Substitutions in a minibinder against an Actinomadura anti-sigma factor

The target is an anti-sigma regulatory factor (Ser/Thr protein kinase) from Actinomadura.

Target sequence: MYEIHNDERFPHYRKLLLALEQTRPDRAAVLTRHVLAELNLPYEVAQRAEQFAYELLLNAYQHTTGVDLASVGDGPLPRHVRLEVGTVDLPDRTYVRVAVYDQGDPRDFQWSSARRGLTFIRGYAPHYGCEAASPYGKVVWAQI

Starting binder sequence: MVKFEMDSESDSELDVKIKSILRNIVKELDRLGLLDDDFTPTIKLIDPNGKSATRRVRIYVEDQ

Co-folded model of the target and the binder:
């Protein structure tokens, strides 16, 4: 396992396919799946990227509000939560990257939490990480 | 019924593909009952020749 540090919003080696702000995780998952369909990816890769988008956004909103998605879905979503979906060209191959930015402190983030979604990401993503990110505070990301 | 509007559009092959993706997205959002307010995603496609199209899209419910 290794982590990829990425402080840049749109690094020169990555293509951005989707950017969403203030979007419910279930809507974001639908959009993620459909934009990825244009890449001729294996079905499982697209499904996992869809799930990554859902789980990373859910975590960001729950971390920001302290409540589950059902409670957050009843009112306005935090303004500074952003999902990005795109591709990253690494020396071995091209990966699909799913990244969520929020205003949290990366030092407070733990992949070993009781949240089942983060456990699934750790089990299926060859690369994942959490770093400080400008202007949002942190980015939590996974690549497959 | 769920509809979309793009911030700009042309008859380009990329815009035809973006519209096709959007039709599938709005159909799925409508089927799942996931849209009760407007939202505005940004969608970008790149063809094999490196041409790209980036569109900001409004997705909304039109009640009549």
């Amino acid at each position: 396992m290794y982590e990829i540090h990425n402080d840049e919003r749109f690094p020169h080696y990555r293509k951005l396919l989707l950017a969403l702000e203030q979007t419910r995780p279930d809507r974001a998952a639908v959009l993620t799946r459909h934009v990825l369909a244009e890449l001729n990816l294996p079905y499982e890769v697209a499904q996992r990227a869809e799930q990554f988008a859902y789980e990373l956004l859910l975590n960001a909103y729950q971390h920001t509000t302290g409540v589950d998605l059902a409670s957050v879905g009843d009112g306005p979503l935090p303004r500074h939560v952003r999902l990005e979906v795109g591709t990253v060209d690494l020396p071995d191959r091209t990966y699909v990257r799913v990244a969520v930015y929020d205003q949290g402190d990366p030092r407070d983030f733990q992949w070993s939490s009781a949240r089942r979604g983060l456990t699934f990401i750790r089990g299926y993503a060859p690369h994942y990480g959490c770093e400080a990110a400008s202007p949002y505070g942190k980015v939590v990301w996974a690549q497959i | 019924m769920v509809k979309f509007e793009m911030d700009s559009e042309s008859d380009s092959e990329l815009d035809v593909k973006i519209k096709s993706i959007l039709r599938n997205i709005v159909k799925e959002l409508d089927r799942l009952g996931l849209l009760d307010d407007d939202f505005t995603p940004t969608i970008k496609l790149i063809d094999p020749n490196g041409k790209s199209a980036t569109r900001r899209v409004r997705i909304y419910v039109e009640d009549q």

All structures and outcomes here are computed predictions, and none has been confirmed by experiment.

The first trial changes binder Leu29 to Met, Leu34 to Tyr and Asp36 to Trp. Computed binding goes far down from the starting design, which remains the baseline. Originally, Leu29 lies against target Val30, Leu34 touches target Asp26, and Asp36 forms a salt bridge with target Arg27. The variant cannot be placed reliably, so it is only an inference that the bulky rings fit this loop poorly.

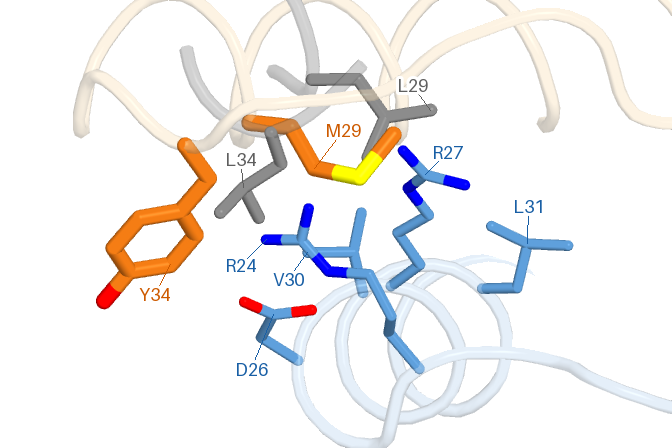
Binder Leu34 to Tyr and Leu29 to Met are overlaid on the earlier pose, with old side chains gray, new ones orange, and target residues including Asp26, Arg27 and Val30 blue. These views use one predicted model apiece and draw its polar contacts as dashes; the discussion ignores those that don't recur across predictions.

The next trial changes binder Ile25 to Leu, Leu34 to Lys and Asp36 to Tyr. It comes out far behind in the prediction, with no dependable bound structure. Ile25 normally rests against target Leu31 and His34, and Leu might fit differently there. Trading an acid for an aromatic ring and adding Lys near the positive target Arg27 could also be costly.

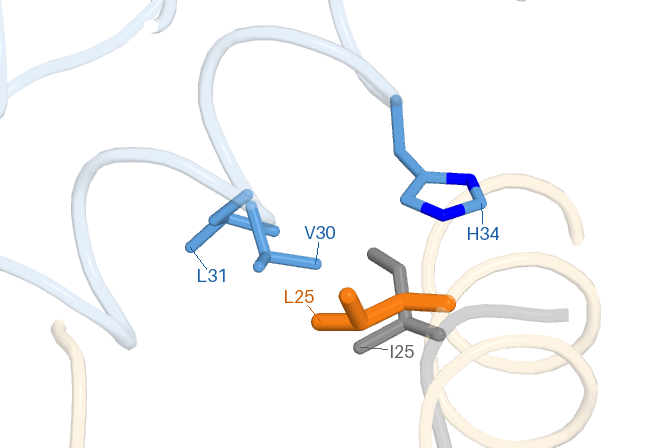
Binder Ile25 to Leu is shown with target Val30, Leu31 and His34.

Changing binder Thr42 to Asp and Leu45 to Lys is predicted to be strongly deleterious, and the binding mode becomes uncertain. In the baseline, Thr42 makes a backbone hydrogen bond with target Ala19, while Leu45 has no consistent partner. Asp favors strands less than Thr does, and Lys removes a hydrophobic side chain, so either might unsettle the binder's second strand.

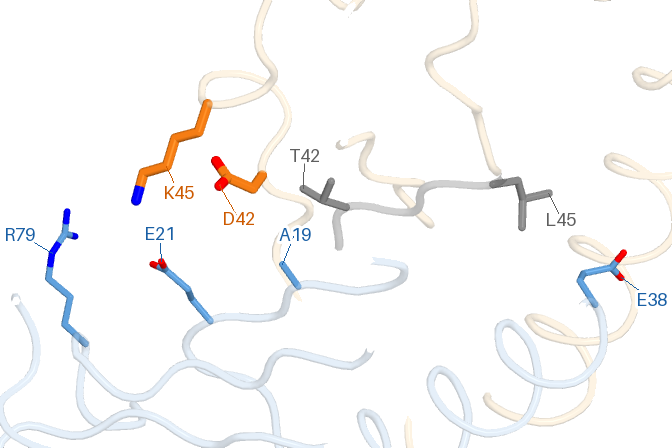
Binder Thr42 to Asp and Leu45 to Lys are overlaid on the earlier pose near target Ala19 and Glu21.

Binder Leu34 to Asn with Asp36 to Ser is predicted to be roughly neutral, and the baseline stays. Asn34 hydrogen bonds to target Asp26 and keeps the backbone bond to target Arg27. Ser36 gives up the salt bridge but hydrogen bonds to target Asp74. The loop seems to tolerate small polar residues, and this salt bridge appears replaceable.

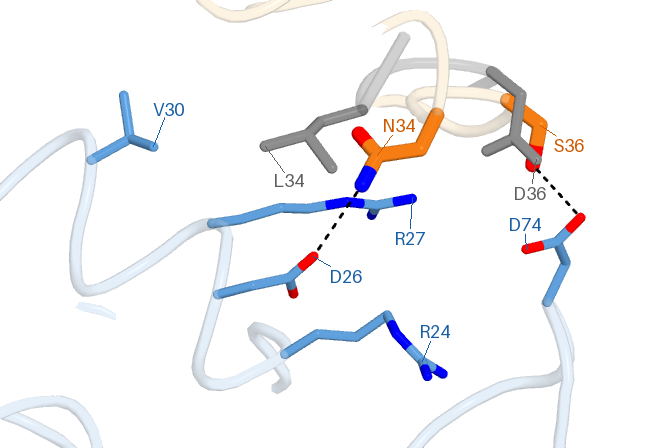
Binder Leu34 to Asn and Asp36 to Ser are shown with target Asp26, Arg27 and Asp74.

With binder Pro41 to Ala, Lys44 to Glu and Ile46 to Glu, computed binding goes up sharply, and this variant becomes the baseline. Ile46 simply lay against target Lys15, whereas Glu46 adds backbone hydrogen bonds with target Arg14 and Lys15 and a salt bridge to Arg14. Glu44 keeps the backbone bond to target Leu17. Ala41 has less contact with the target than Pro did, but may suit a strand better. Longer strand pairing and complementary charge plausibly explain the gain, although the substitutions cannot be credited separately.

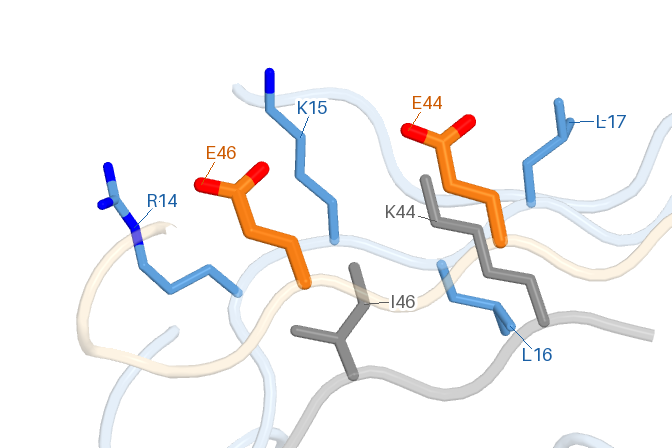
Binder Ile46 to Glu and Lys44 to Glu are shown with target Arg14, Lys15, Leu16 and Leu17.

The following trial changes binder Ile25 to Thr, Ala41 to Leu and Gly50 to Ser, and falls far behind the new baseline in the prediction. The polar Thr25 only grazes target Leu31, which Ile had lain against. Leu41 reaches target Leu18 and Leu20, and Ser50 loses a faint contact with target Arg14. Binder Leu45 also leaves target Tyr13 and Leu16, suggesting that added contact at one spot can accompany a poorer fit elsewhere.

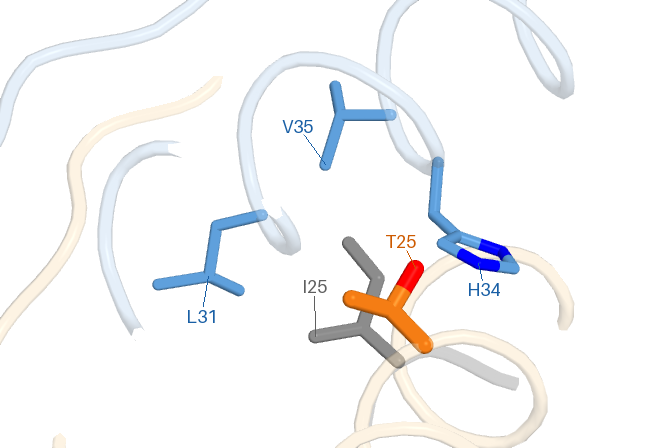
Binder Ile25 to Thr is shown with target Leu31, His34 and Val35.

Computed binding drops steeply with binder Asp37 to Glu, Leu45 to Glu and Glu46 to Asp, and no trustworthy complex emerges. In the baseline, Asp37 pairs with target Arg27, Leu45 sits against target Tyr13 and Leu16, and Glu46 pairs with target Arg14. A charge at the hydrophobic position 45 is a likely liability, and changing the acids' lengths may disturb their salt bridges.

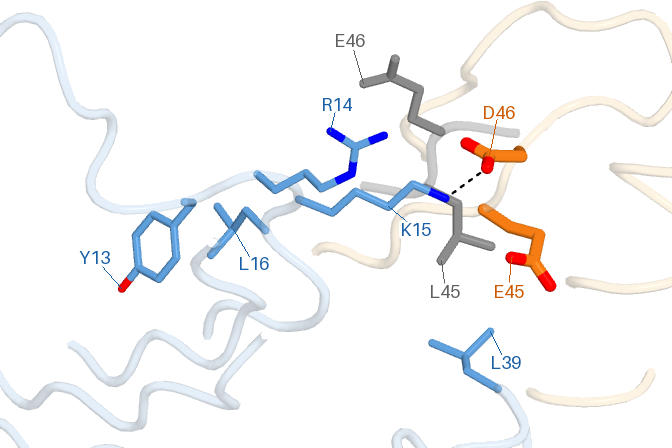
Binder Glu46 to Asp and Leu45 to Glu are shown with target Tyr13, Arg14, Lys15 and Leu16.

Binder Ile21 to Phe with Asp38 to Asn is predicted to be deleterious. Phe21 keeps the contact with target Glu38 and extends to target Phe10 and Val35, while Asn38 brushes target Arg27, where Asp had no regular partner. These added contacts do not explain the decline.

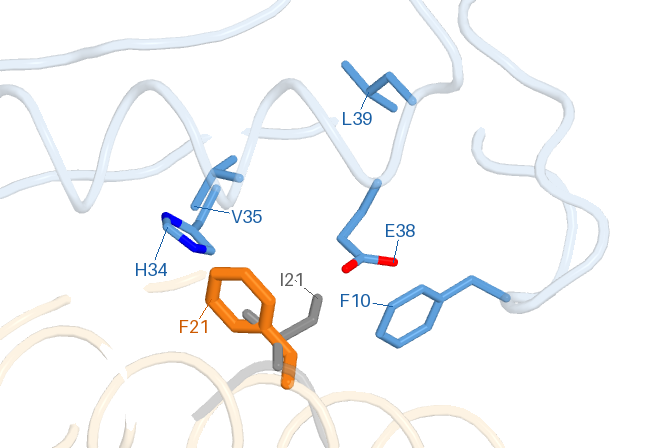
Binder Ile21 to Phe is shown with target Phe10, Val35 and Glu38.

A trial of binder Leu34 to Ile, Thr40 to Glu and Pro48 to Lys comes out ahead in the prediction, and all three carry forward into the baseline. Ile34 trades contact with target Val30 for contact with target Arg27, keeping its backbone bond. Lys48 lies along target Pro11 as well as His12, where Pro met only His12. Glu40, like Thr, only skims target Ala19 to Glu21. A better fit in the loops flanking the strand may be responsible.

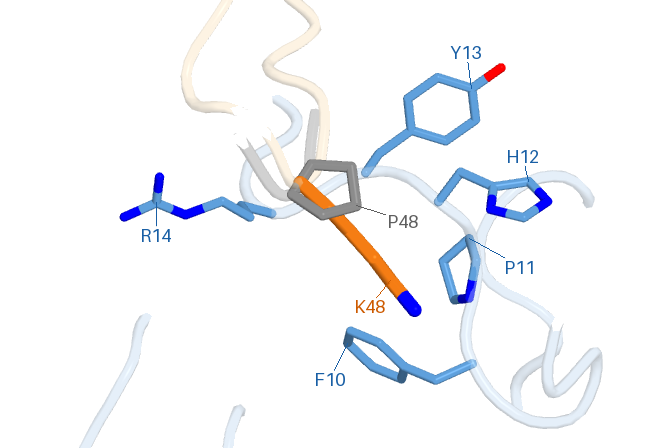
Binder Pro48 to Lys is shown with target Pro11, His12 and Tyr13.

Changing binder Leu29 to Met and Glu46 to Asp sends computed binding down. Met29 keeps contact with target Arg27 but loses target Val30. Asp46 loses both the salt bridge to target Arg14 and the backbone bonds to target Arg14 and Lys15. Asp is one carbon shorter than Glu and less suited to strands, which could account for both losses at that position.

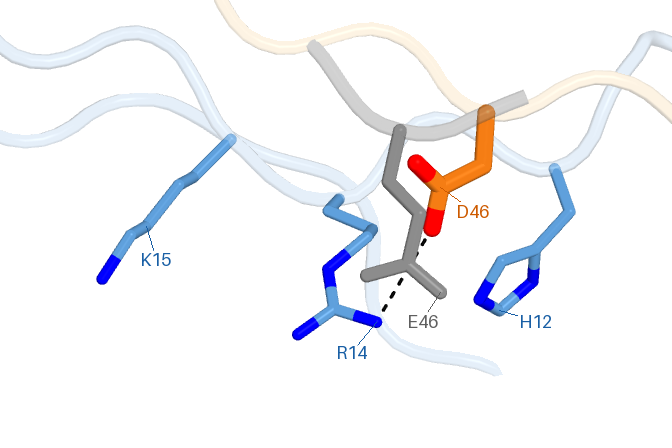
Binder Glu46 to Asp is shown with target His12, Arg14 and Lys15.

Binder Ile43 to Ala with Leu45 to Pro is predicted to be highly deleterious, leaving the binder without a well-defined position. Ile43 has only marginal contact with target Leu17 and Leu18, while Leu45 meets target Tyr13 and Leu16. Both substitutions remove hydrophobic bulk, and Pro, which lacks a backbone amide hydrogen, probably distorts the pairing strand.

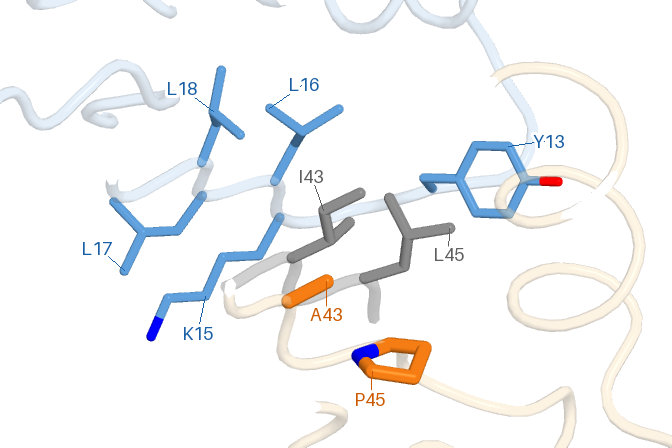
Binder Leu45 to Pro and Ile43 to Ala are overlaid on the earlier pose near target Tyr13, Leu16, Leu17 and Leu18.

Next come binder Lys17 to Glu, Leu35 to Arg and Phe39 to Trp, and computed binding goes down heavily. Glu17 forfeits a salt bridge with target Glu38 and hydrogen bonds to target Tyr13. Arg35 loses the contact Leu had with target Arg27, perhaps through charge repulsion. Trp39 meets target Arg27 and Leu31 just as Phe did, so its larger ring finds no new partner.

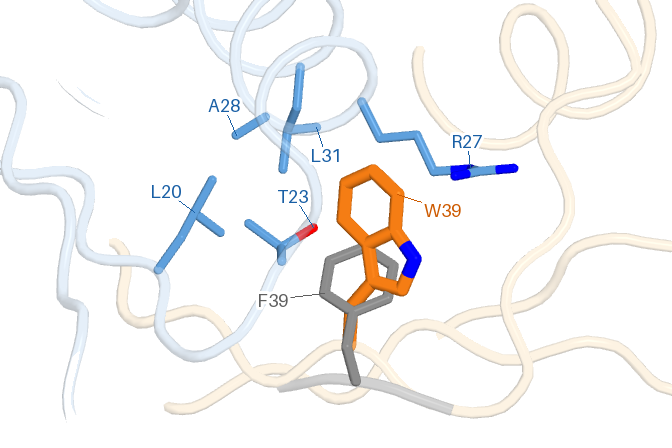
Binder Phe39 to Trp is shown with target Thr23, Arg27 and Leu31.

The combination of binder Ile34 to Trp, Leu35 to Gln and Ala41 to Tyr lands far behind in the prediction. Trp34 still touches target Arg27 but loses the backbone bond to it and the contact with target Asp26, and Gln35 disengages. Tyr41 gains contact with target Leu18, Leu20 and Leu31. As with Leu earlier, a larger residue at position 41 may keep the binder from seating properly.

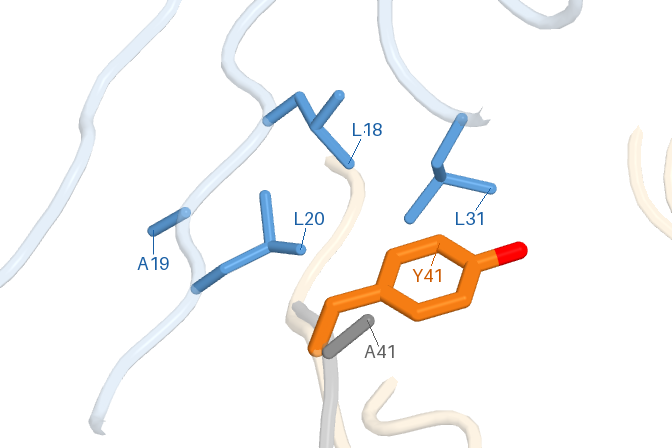
Binder Ala41 to Tyr is shown with target Leu18, Leu20 and Leu31.

With binder Ile25 to Val, Glu28 to Arg and Leu32 to Tyr, computed binding is essentially unchanged, so the baseline stands. Val25 keeps target Leu31 and His34 and adds Val35. Arg28 retains target His34 but loses target Val30 and the salt bridge to target Arg33, while Tyr32 settles against Val30, which Leu hardly reached. Gains and losses may cancel.

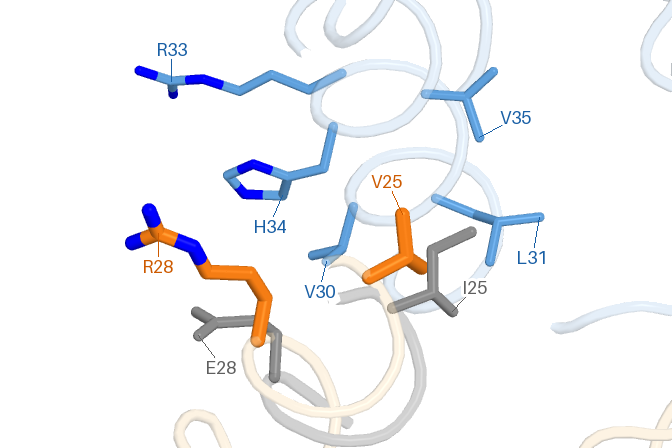
Binder Ile25 to Val and Glu28 to Arg are shown with target Val30, Leu31, Arg33 and His34.

Binder Glu28 to Lys with Leu29 to Val comes out behind in the prediction. Lys28 swaps the salt bridge with target Arg33 for one with target Glu38. The shorter Val29 loses target Arg27 and Val30, and binder Ile25 slips off target Leu31. Since a positive residue at position 28 was tolerated in the previous trial, the loss of Leu29 is the likelier cause.

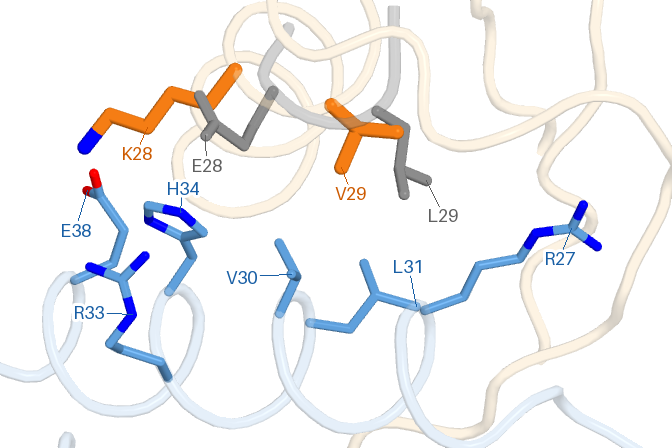
Binder Glu28 to Lys and Leu29 to Val are shown with target Arg27, Val30, Arg33 and Glu38.

Pairing binder Phe39 to Lys with Glu46 to Asp is predicted to be severely deleterious, and the docking is unreliable. Lys would put a positive charge where Phe lies against target Arg27 and the hydrophobic Leu31. That may compound the effect of Asp46, which lost its grip on target Arg14 and Lys15 in an earlier trial.

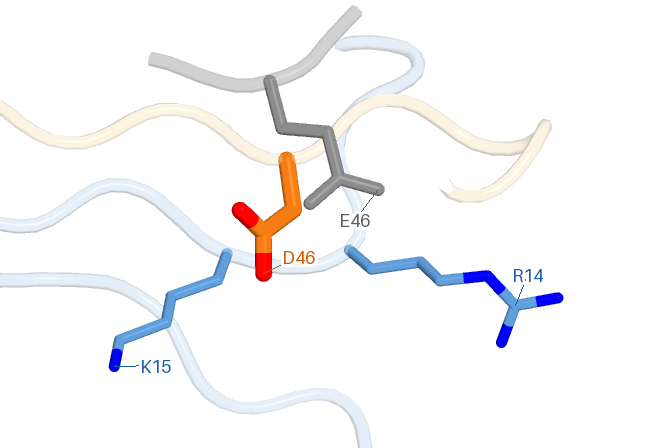
Binder Glu46 to Asp is shown with target Arg14 and Lys15.

Computed binding goes down with binder Ile21 to Val, Leu35 to Gln and Glu46 to Gly. Val21 keeps target Val35 and Glu38, but Gln35 has only slight contact with target Arg27. Gly46 preserves the backbone bonds to target Arg14 and Lys15 while losing the salt bridge and side-chain contact. This suggests that Glu46 contributes more than its backbone, though the other substitutions may share the cost.

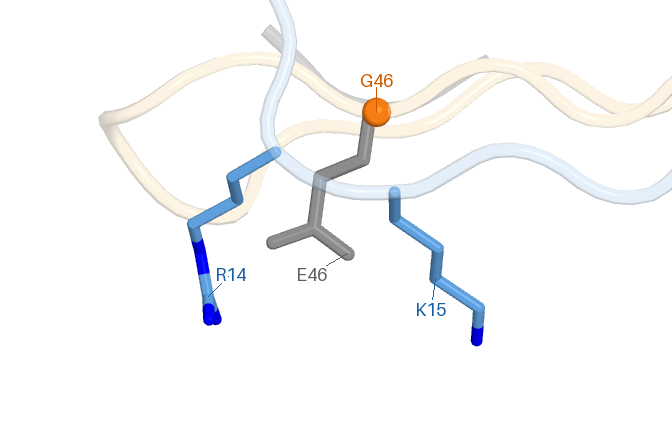
Binder Glu46 to Gly is shown with target Arg14 and Lys15.

Binder Phe39 to Ile with Ala53 to Val is predicted to be beneficial, and both enter the baseline. Ile39 keeps target Arg27 and Leu31 and adds Thr23, and binder Glu40 gains a backbone bond with target Glu21. Binder Asp37 loses its salt bridge to target Arg27, and binder Leu45 loses target Tyr13. Position 53 makes no lasting target contact before or after. Both new residues are beta-branched and favor strands, so either may help the sheet pair with the target.

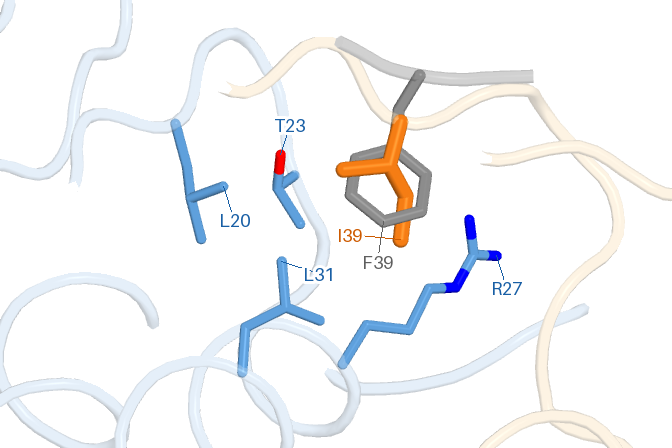
Binder Phe39 to Ile is shown with target Leu20, Thr23, Arg27 and Leu31.

This last baseline is the best design overall, far ahead of the start in computed binding and with a confidently predicted interface. It carries Leu34 to Ile, Phe39 to Ile, Thr40 to Glu, Pro41 to Ala, Lys44 to Glu, Ile46 to Glu, Pro48 to Lys and Ala53 to Val.

Final binder sequence: MVKFEMDSESDSELDVKIKSILRNIVKELDRLGILDDDIEATIELEDKNGKSVTRRVRIYVEDQ

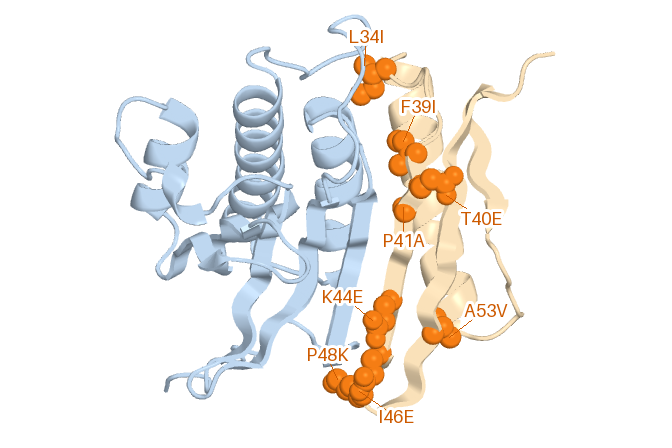
The final complex is shown with the target pale blue, the binder pale orange, and side chains that differ from the start as orange spheres.

Against this target, the predictions favor a binder strand that pairs along the target's strand, with backbone bonds from binder positions 40, 42, 44 and 46 to target Glu21, Ala19, Leu17, Lys15 and Arg14. They favor Glu at binder position 46 to reach target Arg14, Leu at 45 against target Leu16, a small residue at 41, and Ile at 39 against target Thr23, Arg27 and Leu31. Binder Lys48 continues the interface along target Pro11 and His12.

Against the target's helix, they favor aliphatic side chains: Ile at binder position 21, Ile or Val at 25, and Leu at 29, covering target Val30, Leu31, His34 and Val35. Near target Asp26 and Arg27, they favor a compact residue such as Ile at binder position 34, Leu at 35, and Asp or a small polar residue at 36.

Because substitutions were always tested in groups, the warnings are patterns rather than isolated effects. The predictions disfavor Asp or Gly at binder position 46, a charge or Pro at 45, Asp at 42, bulk at 41, large aromatic rings at 34 and 36, and positive charges at 34, 35 and 39, close to target Arg27.